# Shaping a minibinder against a collectin-43-like protein

The target was a collectin-43-like protein from Phlebotomus, possibly a single domain of it, and the binder was a helical protein of 93 residues. Every structure and binding outcome described here was computed rather than measured.

Target sequence: MKFLYVFLLLIIKEHSALDFEVHTLQNKTIHISQEKLDWYEAISTCEDNGLEMVTIKSKEEDRAIHQVIKDMNSEILIGGFRFDREDIWRWDNDRTALDYTNWDSGEPKQESSDEPRIYCIFMKPSDGHWKSKWCAEEAIFICQNSDENSKDLEI

Starting design: MSEEEKVIKRYEEIRKELESIALLLKKVAPELSELPDIPPELLSNPEYLEEIIKDPDEKGKKVAKKLAEFYVWYVEELKKAEKKLEEIIKKKQ

Structure prediction before any mutation:
Amino acid sequence: MKFLYVFLLLIIKEHSALDFEVHTLQNKTIHISQEKLDWYEAISTCEDNGLEMVTIKSKEEDRAIHQVIKDMNSEILIGGFRFDREDIWRWDNDRTALDYTNWDSGEPKQESSDEPRIYCIFMKPSDGHWKSKWCAEEAIFICQNSDENSKDLEI
Amino acid sequence: MSEEEKVIKRYEEIRKELESIALLLKKVAPELSELPDIPPELLSNPEYLEEIIKDPDEKGKKVAKKLAEFYVWYVEELKKAEKKLEEIIKKKQ
């Protein structure tokens, strides 16, 4: 009896992990994860839900997202990345180079490593500024709605 | 910066990105160690990647699939940059 109930609760929790905290901004809808994942797992989770990692391409978007996350107690993973031997930061969803940025003082830092790495962008709740960290670091992440879903569903 | 210098810089950036991806792929999916010999259309095939990657850890397969996606995309960008370089060389003749 209790094992079946616990098993059903575990199934419900897995489906509830698909229930992001949803916020509608002026220009997009964002979905904030309930669990901390690394960048690779976060991308997969966004895509499995028909979403994509969030981009921040303007000061207006940055301020709006910051207002949503300002009271959170950990840094927030967003969709920007860079290879360790490159100077170019890109958005994962469309591979465009970043134009707007909001780096914290002294960022982006290049951490030393004896192996090649991909670096990701982490947004600070306290002031909204961005930090560069290894993409294998786990964090709460933000997805956004994908334009691909609209186009692919039209026949 | 001149048009020629921008094209050369872009080409070099793409080559460096491909080198980084190849190193990461060899670490995560040693089965793909012969990347220059694997056609990009195979790397874009999810069934091929699922069969060839022997990592029992589902996380490693997700990493390898994403890196293969990057590799294919940058190979296409490299072809575009090479074509632009060829055009510049022809103009100097």
């Amino acid at each position: 009896m209790k094992f079946l109930y616990v098993f059903l609760l575990l199934i419900i929790k897995e489906h509830s992990a698909l229930d992001f905290e949803v916020h509608t901004l002026q220009n997009k809808t964002i979905h904030i994860s309930q669990e901390k994942l690394d960048w690779y797992e976060a991308i997969s989770t966004c895509e499995d839900n028909g979403l994509e990692m969030v981009t921040i391409k303007s000061k207006e978007e940055d301020r709006a997202i910051h207002q949503v996350i300002k009271d959170m107690n950990s840094e927030i993973l967003i969709g920007g990345f860079r290879f360790d031997r490159e100077d170019i930061w890109r958005w994962d969803n469309d591979r465009t180079a970043l134009d707007y940025t909001n780096w914290d003082s002294g960022e982006p830092k290049q951490e030393s490593s004896d192996e090649p790495r991909i670096y990701c962008i982490f947004m600070k709740p306290s002031d909204g500024h961005w930090k560069s960290k290894w993409c294998a670091e786990e964090a709460i992440f933000i997805c956004q709605n994908s334009d691909e879903n609209s186009k692919d569903l039209e026949i | 910066m001149s048009e020629e210098e921008k094209v050369i810089k872009r080409y070099e950036e793409i080559r460096k990105e491909l080198e980084s991806i190849a190193l990461l792929l060899k670490k995560v999916a040693p089965e793909l160690s012969e990347l220059p010999d694997i056609p990009p259309e195979l790397l874009s095939n999810p069934e091929y990647l699922e069969e060839i990657i022997k990592d029992p850890d589902e996380k490693g397969k997700k990493v390898a699939k994403k890196l293969a996606e990057f590799y294919v995309w940058y190979v296409e960008e490299l072809k575009k940059a090479e074509k632009k370089l060829e055009e510049i060389i022809k103009k100097k003749q």

The binder sat on the target through helices 1 and 5. Its Ile21, Phe70 and Tyr74 gathered around target Phe83, with Phe70 also reaching target Trp39 and Phe81. Salt bridges surrounded this aromatic patch: binder Lys27 paired with target Glu115, Lys59 with Asp38 and Glu41, Lys66 with Asp92, and Glu69 with Arg95.

Each design was built from, and compared with, the best one so far, called the parent.

## 1. Glutamate 13 to alanine, lysine 59 to leucine

Together these changes were predicted to be damaging. In the parent, Glu13 rested against target Ile88, and Lys59 paired with two target acids. Leucine cannot form those salt bridges, a plausible cost, but the design had no reliable pose to inspect.

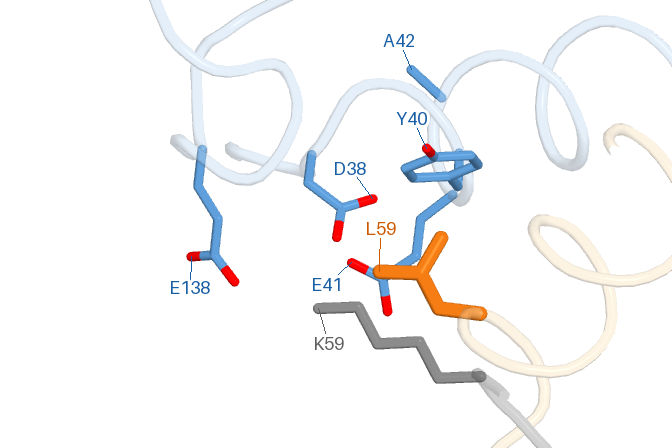
Lysine 59 to leucine, overlaid on the parent's pose near target Asp38, Glu41 and Glu138, with the old side chain gray, the new one orange and target residues blue. Only one of the repeated predictions is pictured each time, with dashes for its possible hydrogen bonds; the description keeps to bonds found in a majority of the models.

## 2. Arginine 10 to lysine, isoleucine 21 to glutamate, leucine 23 to valine

The modelled interaction got weaker, and the binder's placement became uncertain. Lysine kept the positive charge that had sat near target Arg90, while valine shortened a side chain that had met target Pro116. Glutamate may have been the most costly, putting a charge where isoleucine had covered target Phe83.

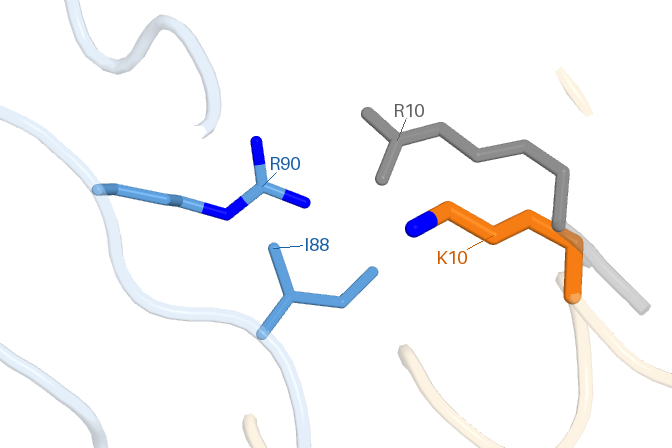
Arginine 10 to lysine, with target Ile88 and Arg90.

## 3. Tyrosine 48 to phenylalanine

Removing this hydroxyl was predicted to be advantageous, and the design became the parent. Position 48, in helix 4, had no consistent target contact before or after. Elsewhere, binder Lys62, Lys66 and Phe70 gained contacts with target Glu41, Trp39 and Ile118, respectively, suggesting an indirect effect on how helix 5 settled.

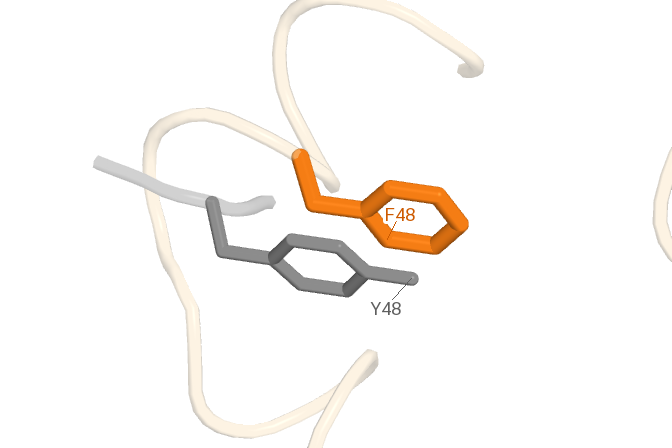
Tyrosine 48 to phenylalanine, with no target residue close enough to draw.

## 4. Arginine 15 to lysine, glutamate 17 to aspartate, lysine 79 to glutamate

This combination made the modelled interaction much weaker. The shorter Asp17 still met target Phe83 but lost its packing against target Glu86 and a hydrogen bond to that residue's backbone. Binder Lys62 and Lys66 also lost some packing. Positions 15 and 79 never steadily engaged the target, so the contacts could not reveal their share.

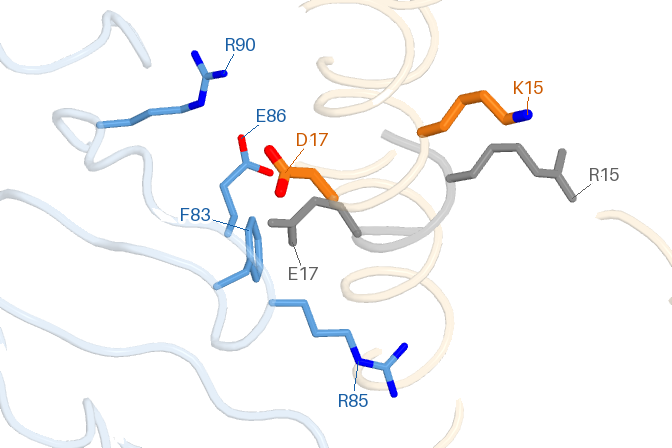
Glutamate 17 to aspartate and arginine 15 to lysine, with target Phe83, Arg85, Glu86 and Arg90.

## 5. Glutamate 17 to aspartate, proline 56 to leucine, phenylalanine 70 to leucine

The modelled interaction got stronger, and all three changes were kept. Asp17 again lost the hydrogen bond, although it stayed against target Phe83 and Glu86. Leu70 retained target Phe81 and Arg95 but gave up Trp39, Phe83 and Ile118, while loop position 56 remained outside the interface. These contacts did not explain the gain.

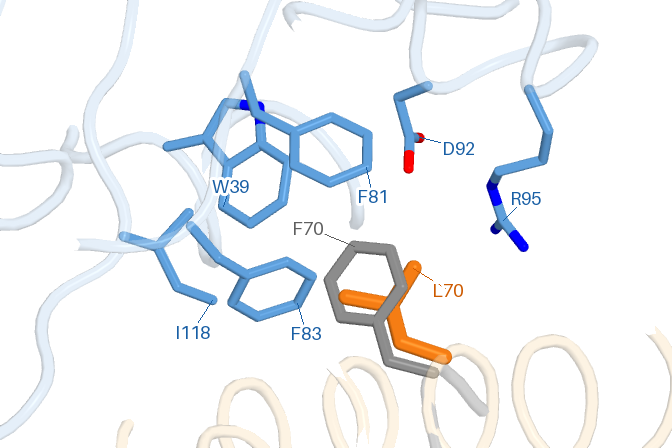
Phenylalanine 70 to leucine, with target Trp39, Phe81, Phe83, Arg95 and Ile118.

## 6. Arginine 15 to lysine, aspartate 17 to isoleucine, glycine 60 to serine

Predicted to be advantageous, this set became the next parent. Ile17 kept the contacts with target Phe83 and Glu86 without placing one acid beside another, probably a better match. Binder Leu70 also picked up target Phe83.

Lys15 and Ser60 had no regular target partners, though replacing glycine can steady a helix. Two changes from design 4 had now appeared in improved designs, leaving lysine 79 to glutamate, or that particular combination, as the likely problem there.

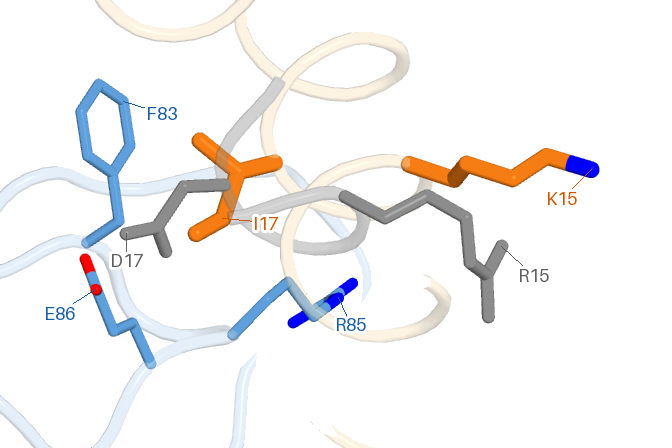
Aspartate 17 to isoleucine and arginine 15 to lysine, with target Phe83, Arg85 and Glu86.

## 7. Tryptophan 73 to glutamine

This single change was predicted to be severely damaging. Tryptophan had lain against target Arg90 and Arg95, whereas glutamine reached only Arg95. Its new hydrogen bond there apparently could not replace a broad aromatic face, which suits the flat, charged end of arginine.

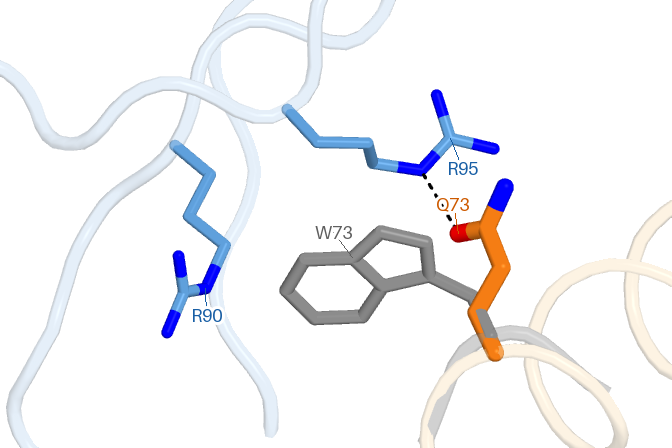
Tryptophan 73 to glutamine, with target Arg90 and Arg95.

## 8. Isoleucine 21 to asparagine, lysine 62 to glutamate

The modelled interaction became far weaker, and the binder adopted another pose. Polar Asn21 lost target Phe83, while position 62 left target Glu41 and Ser44 to pair with Arg90. Either the lost hydrophobic contact or repulsion from target Glu41 could have driven the move.

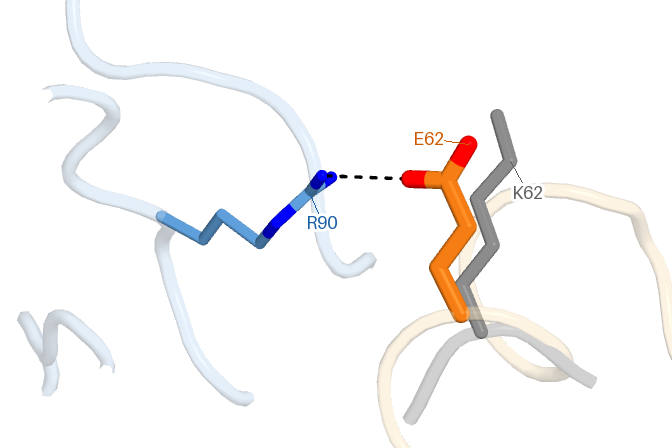
Lysine 62 to glutamate near target Arg90, with the parent overlaid on the new pose.

## 9. Tryptophan 73 to phenylalanine

The smaller ring was predicted to be tolerated, with no clear gain, so the parent kept tryptophan. Phe73 still lay against both target Arg90 and Arg95. Alongside design 7, this suggested that an aromatic face mattered more than tryptophan's full size.

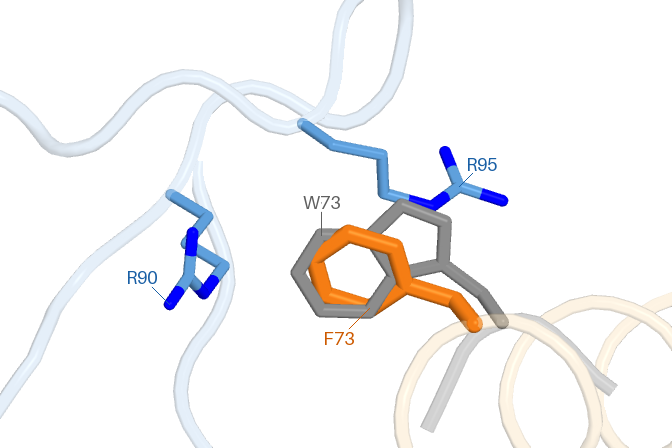
Tryptophan 73 to phenylalanine, with target Arg90 and Arg95.

## 10. Leucine 24 to phenylalanine, tyrosine 74 to valine

This pair strengthened the modelled interaction and was carried forward. Phe24 kept target Pro116 and exchanged Ile118 for Tyr40 and Arg117. Val74 stayed on target Phe83 but gave up tyrosine's hydrogen bond to target Glu86. Elsewhere, binder Ser20 gained a hydrogen bond to target Asp84, and Lys59 a salt bridge to target Glu138. Either change might have allowed this fit.

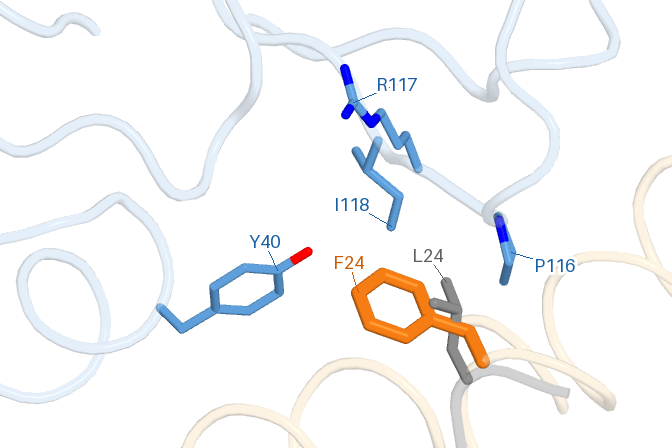
Leucine 24 to phenylalanine, with target Tyr40, Pro116, Arg117 and Ile118.

## 11. Lysine 27 to arginine, lysine 62 to isoleucine, tryptophan 73 to aspartate

These changes were predicted to be highly damaging. In a different pose, Arg27 paired with target Asp84 instead of Glu115, and Ile62 met target Tyr40. Asp73 found no lasting partner, despite a charge that might seem to suit the target's arginines. Losing the ring probably contributed, as in design 7.

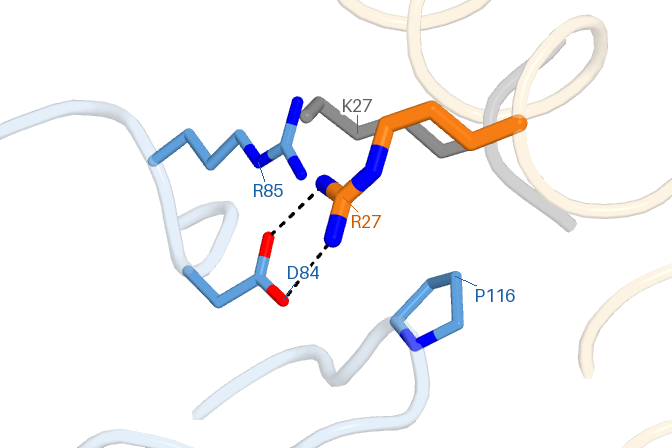
Lysine 27 to arginine near target Asp84, Arg85 and Pro116, with the parent overlaid on the new pose.

## 12. Lysine 66 to tyrosine, glutamate 69 to histidine

A much weaker modelled interaction followed, along with a shifted pose. Binder Lys66 and Glu69 had formed salt bridges with target Asp92 and Arg95, and their replacements offered hydrogen bonds instead. Tyr66 also reached target Phe81 and Ile118, but that packing apparently could not make up for the charge pairs.

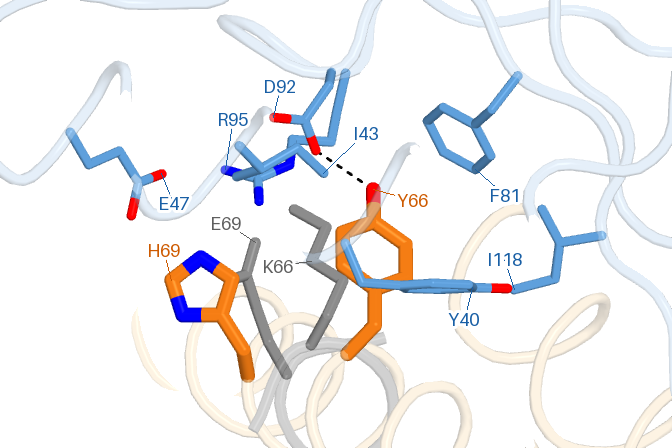
Lysine 66 to tyrosine and glutamate 69 to histidine, with target Tyr40, Phe81, Asp92, Arg95 and Ile118.

## 13. Leucine 23 to methionine, lysine 62 to threonine, glutamate 69 to tyrosine

The trio was predicted to be very damaging. The binder sat differently, with Met23 only grazing target Tyr40 and Ser44, and Thr62 brushing target Arg90. Tyr69 held no stable contact, making the lost salt bridge to target Arg95 one possible cause.

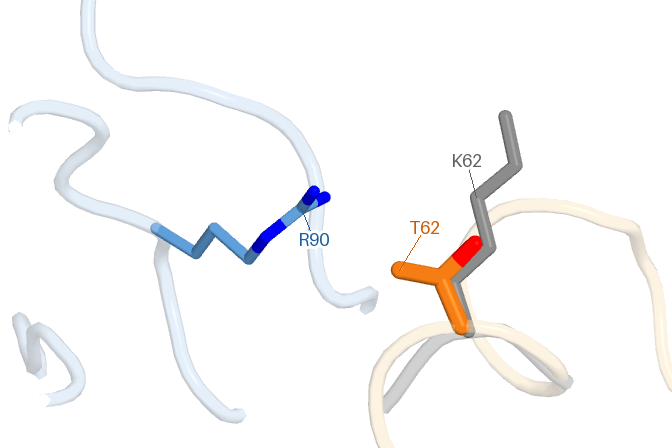
Lysine 62 to threonine near target Arg90, with the parent overlaid on the new pose.

## 14. Leucine 70 to valine

The modelled interaction weakened sharply, leaving no dependable pose. Leu70 had touched target Phe81 and Phe83, as phenylalanine had earlier. Valine is shorter than both and less comfortable in a helix, so it may have fallen short of the patch or unsettled helix 5.

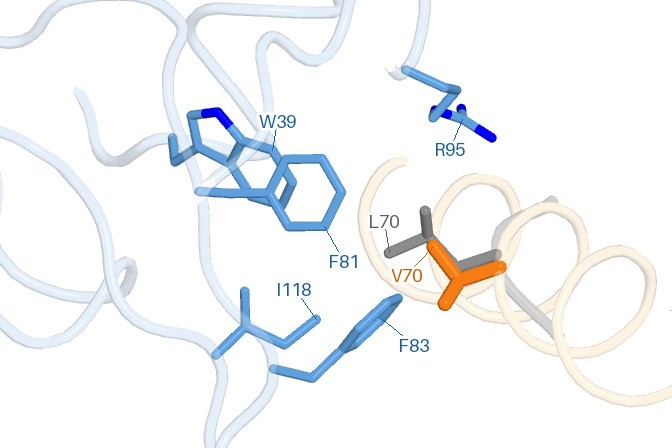
Leucine 70 to valine, overlaid on the parent's pose near target Trp39, Phe81 and Phe83.

## 15. Glutamate 69 to lysine

Reversing this charge was predicted to be strongly damaging. The salt bridge to target Arg95 vanished, and Lys69 had no consistent partner in the altered pose. Glutamate's attraction to that arginine seemed to outweigh any repulsion from nearby target Asp92.

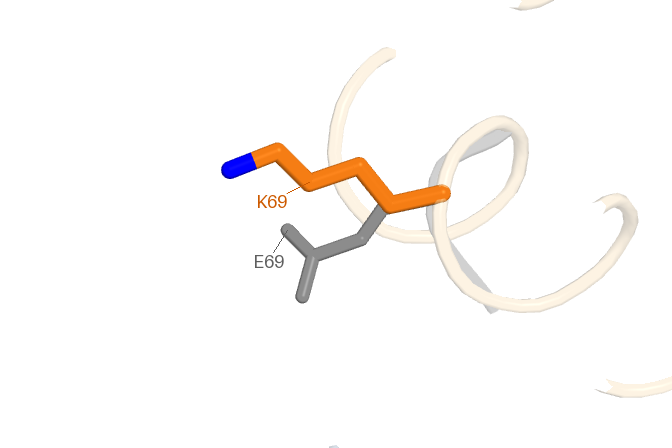
Glutamate 69 to lysine, with the parent overlaid on the new pose and no target residue close enough to draw.

## 16. Phenylalanine 24 to leucine

This reversal left the modelled interaction essentially unchanged, and the parent kept phenylalanine. Leu24 returned to target Pro116 and Ile118, giving up Tyr40 and Arg117. Since either side chain served, tyrosine 74 to valine probably supplied the gain in design 10.

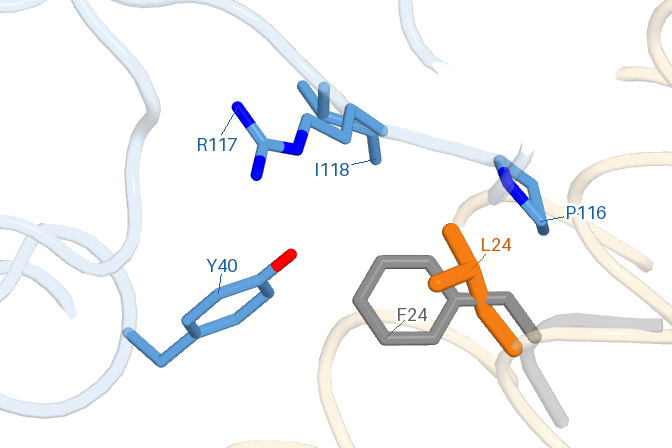
Phenylalanine 24 to leucine, with target Tyr40, Pro116, Arg117 and Ile118.

## 17. Isoleucine 17 to threonine, lysine 59 to aspartate, lysine 66 to arginine

The modelled interaction got far weaker, and no trustworthy pose emerged. Threonine offered less hydrophobic surface for target Phe83, and aspartate put an acid where lysine had paired with target Asp38 and Glu138. Arg66 kept its charge but changed shape. The three effects could not be separated.

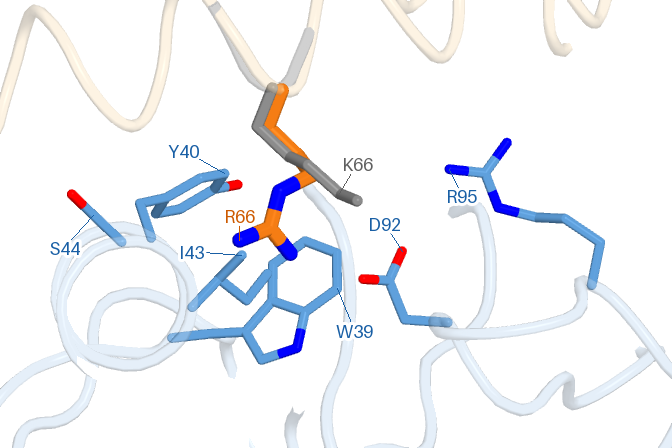
Lysine 66 to arginine, overlaid on the parent's pose near target Trp39, Tyr40, Ile43, Asp92 and Arg95.

## What this target wants from a binder

Design 10 was the best overall, with a confidently predicted interface and a modelled interaction far stronger than at the start. Its new residues were Lys15, Ile17, Phe24, Phe48, Leu56, Ser60, Leu70 and Val74.

Final design: MSEEEKVIKRYEEIKKILESIALFLKKVAPELSELPDIPPELLSNPEFLEEIIKDLDEKSKKVAKKLAELYVWVVEELKKAEKKLEEIIKKKQ

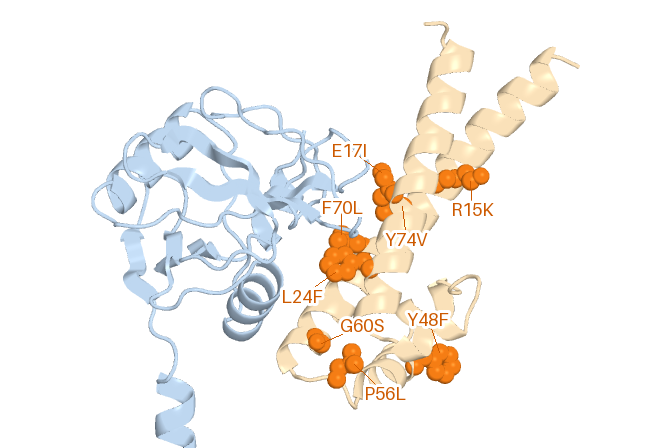
The final complex, with the target pale blue, the binder pale orange and side chains that differ from the start as orange spheres.

The predictions favored hydrophobic side chains at binder positions 17, 21, 70 and 74 around target Phe83, with leucine rather than valine at 70. They also favored an aromatic ring at 73 against target Arg90 and Arg95, and accepted leucine or phenylalanine at 24 beside target Pro116. Away from the interface, binder Phe48 was preferred to tyrosine.

Around that core, the favored designs kept matching charges: binder Glu69 for target Arg95 most clearly, and lysines at 27, 59, 62 and 66 near target acids, although those were only changed in combinations. The predictions argued against a polar replacement for the ring at 73, a positive charge at 69 and, less directly, polar residues at 21 or acids at 59 and 62.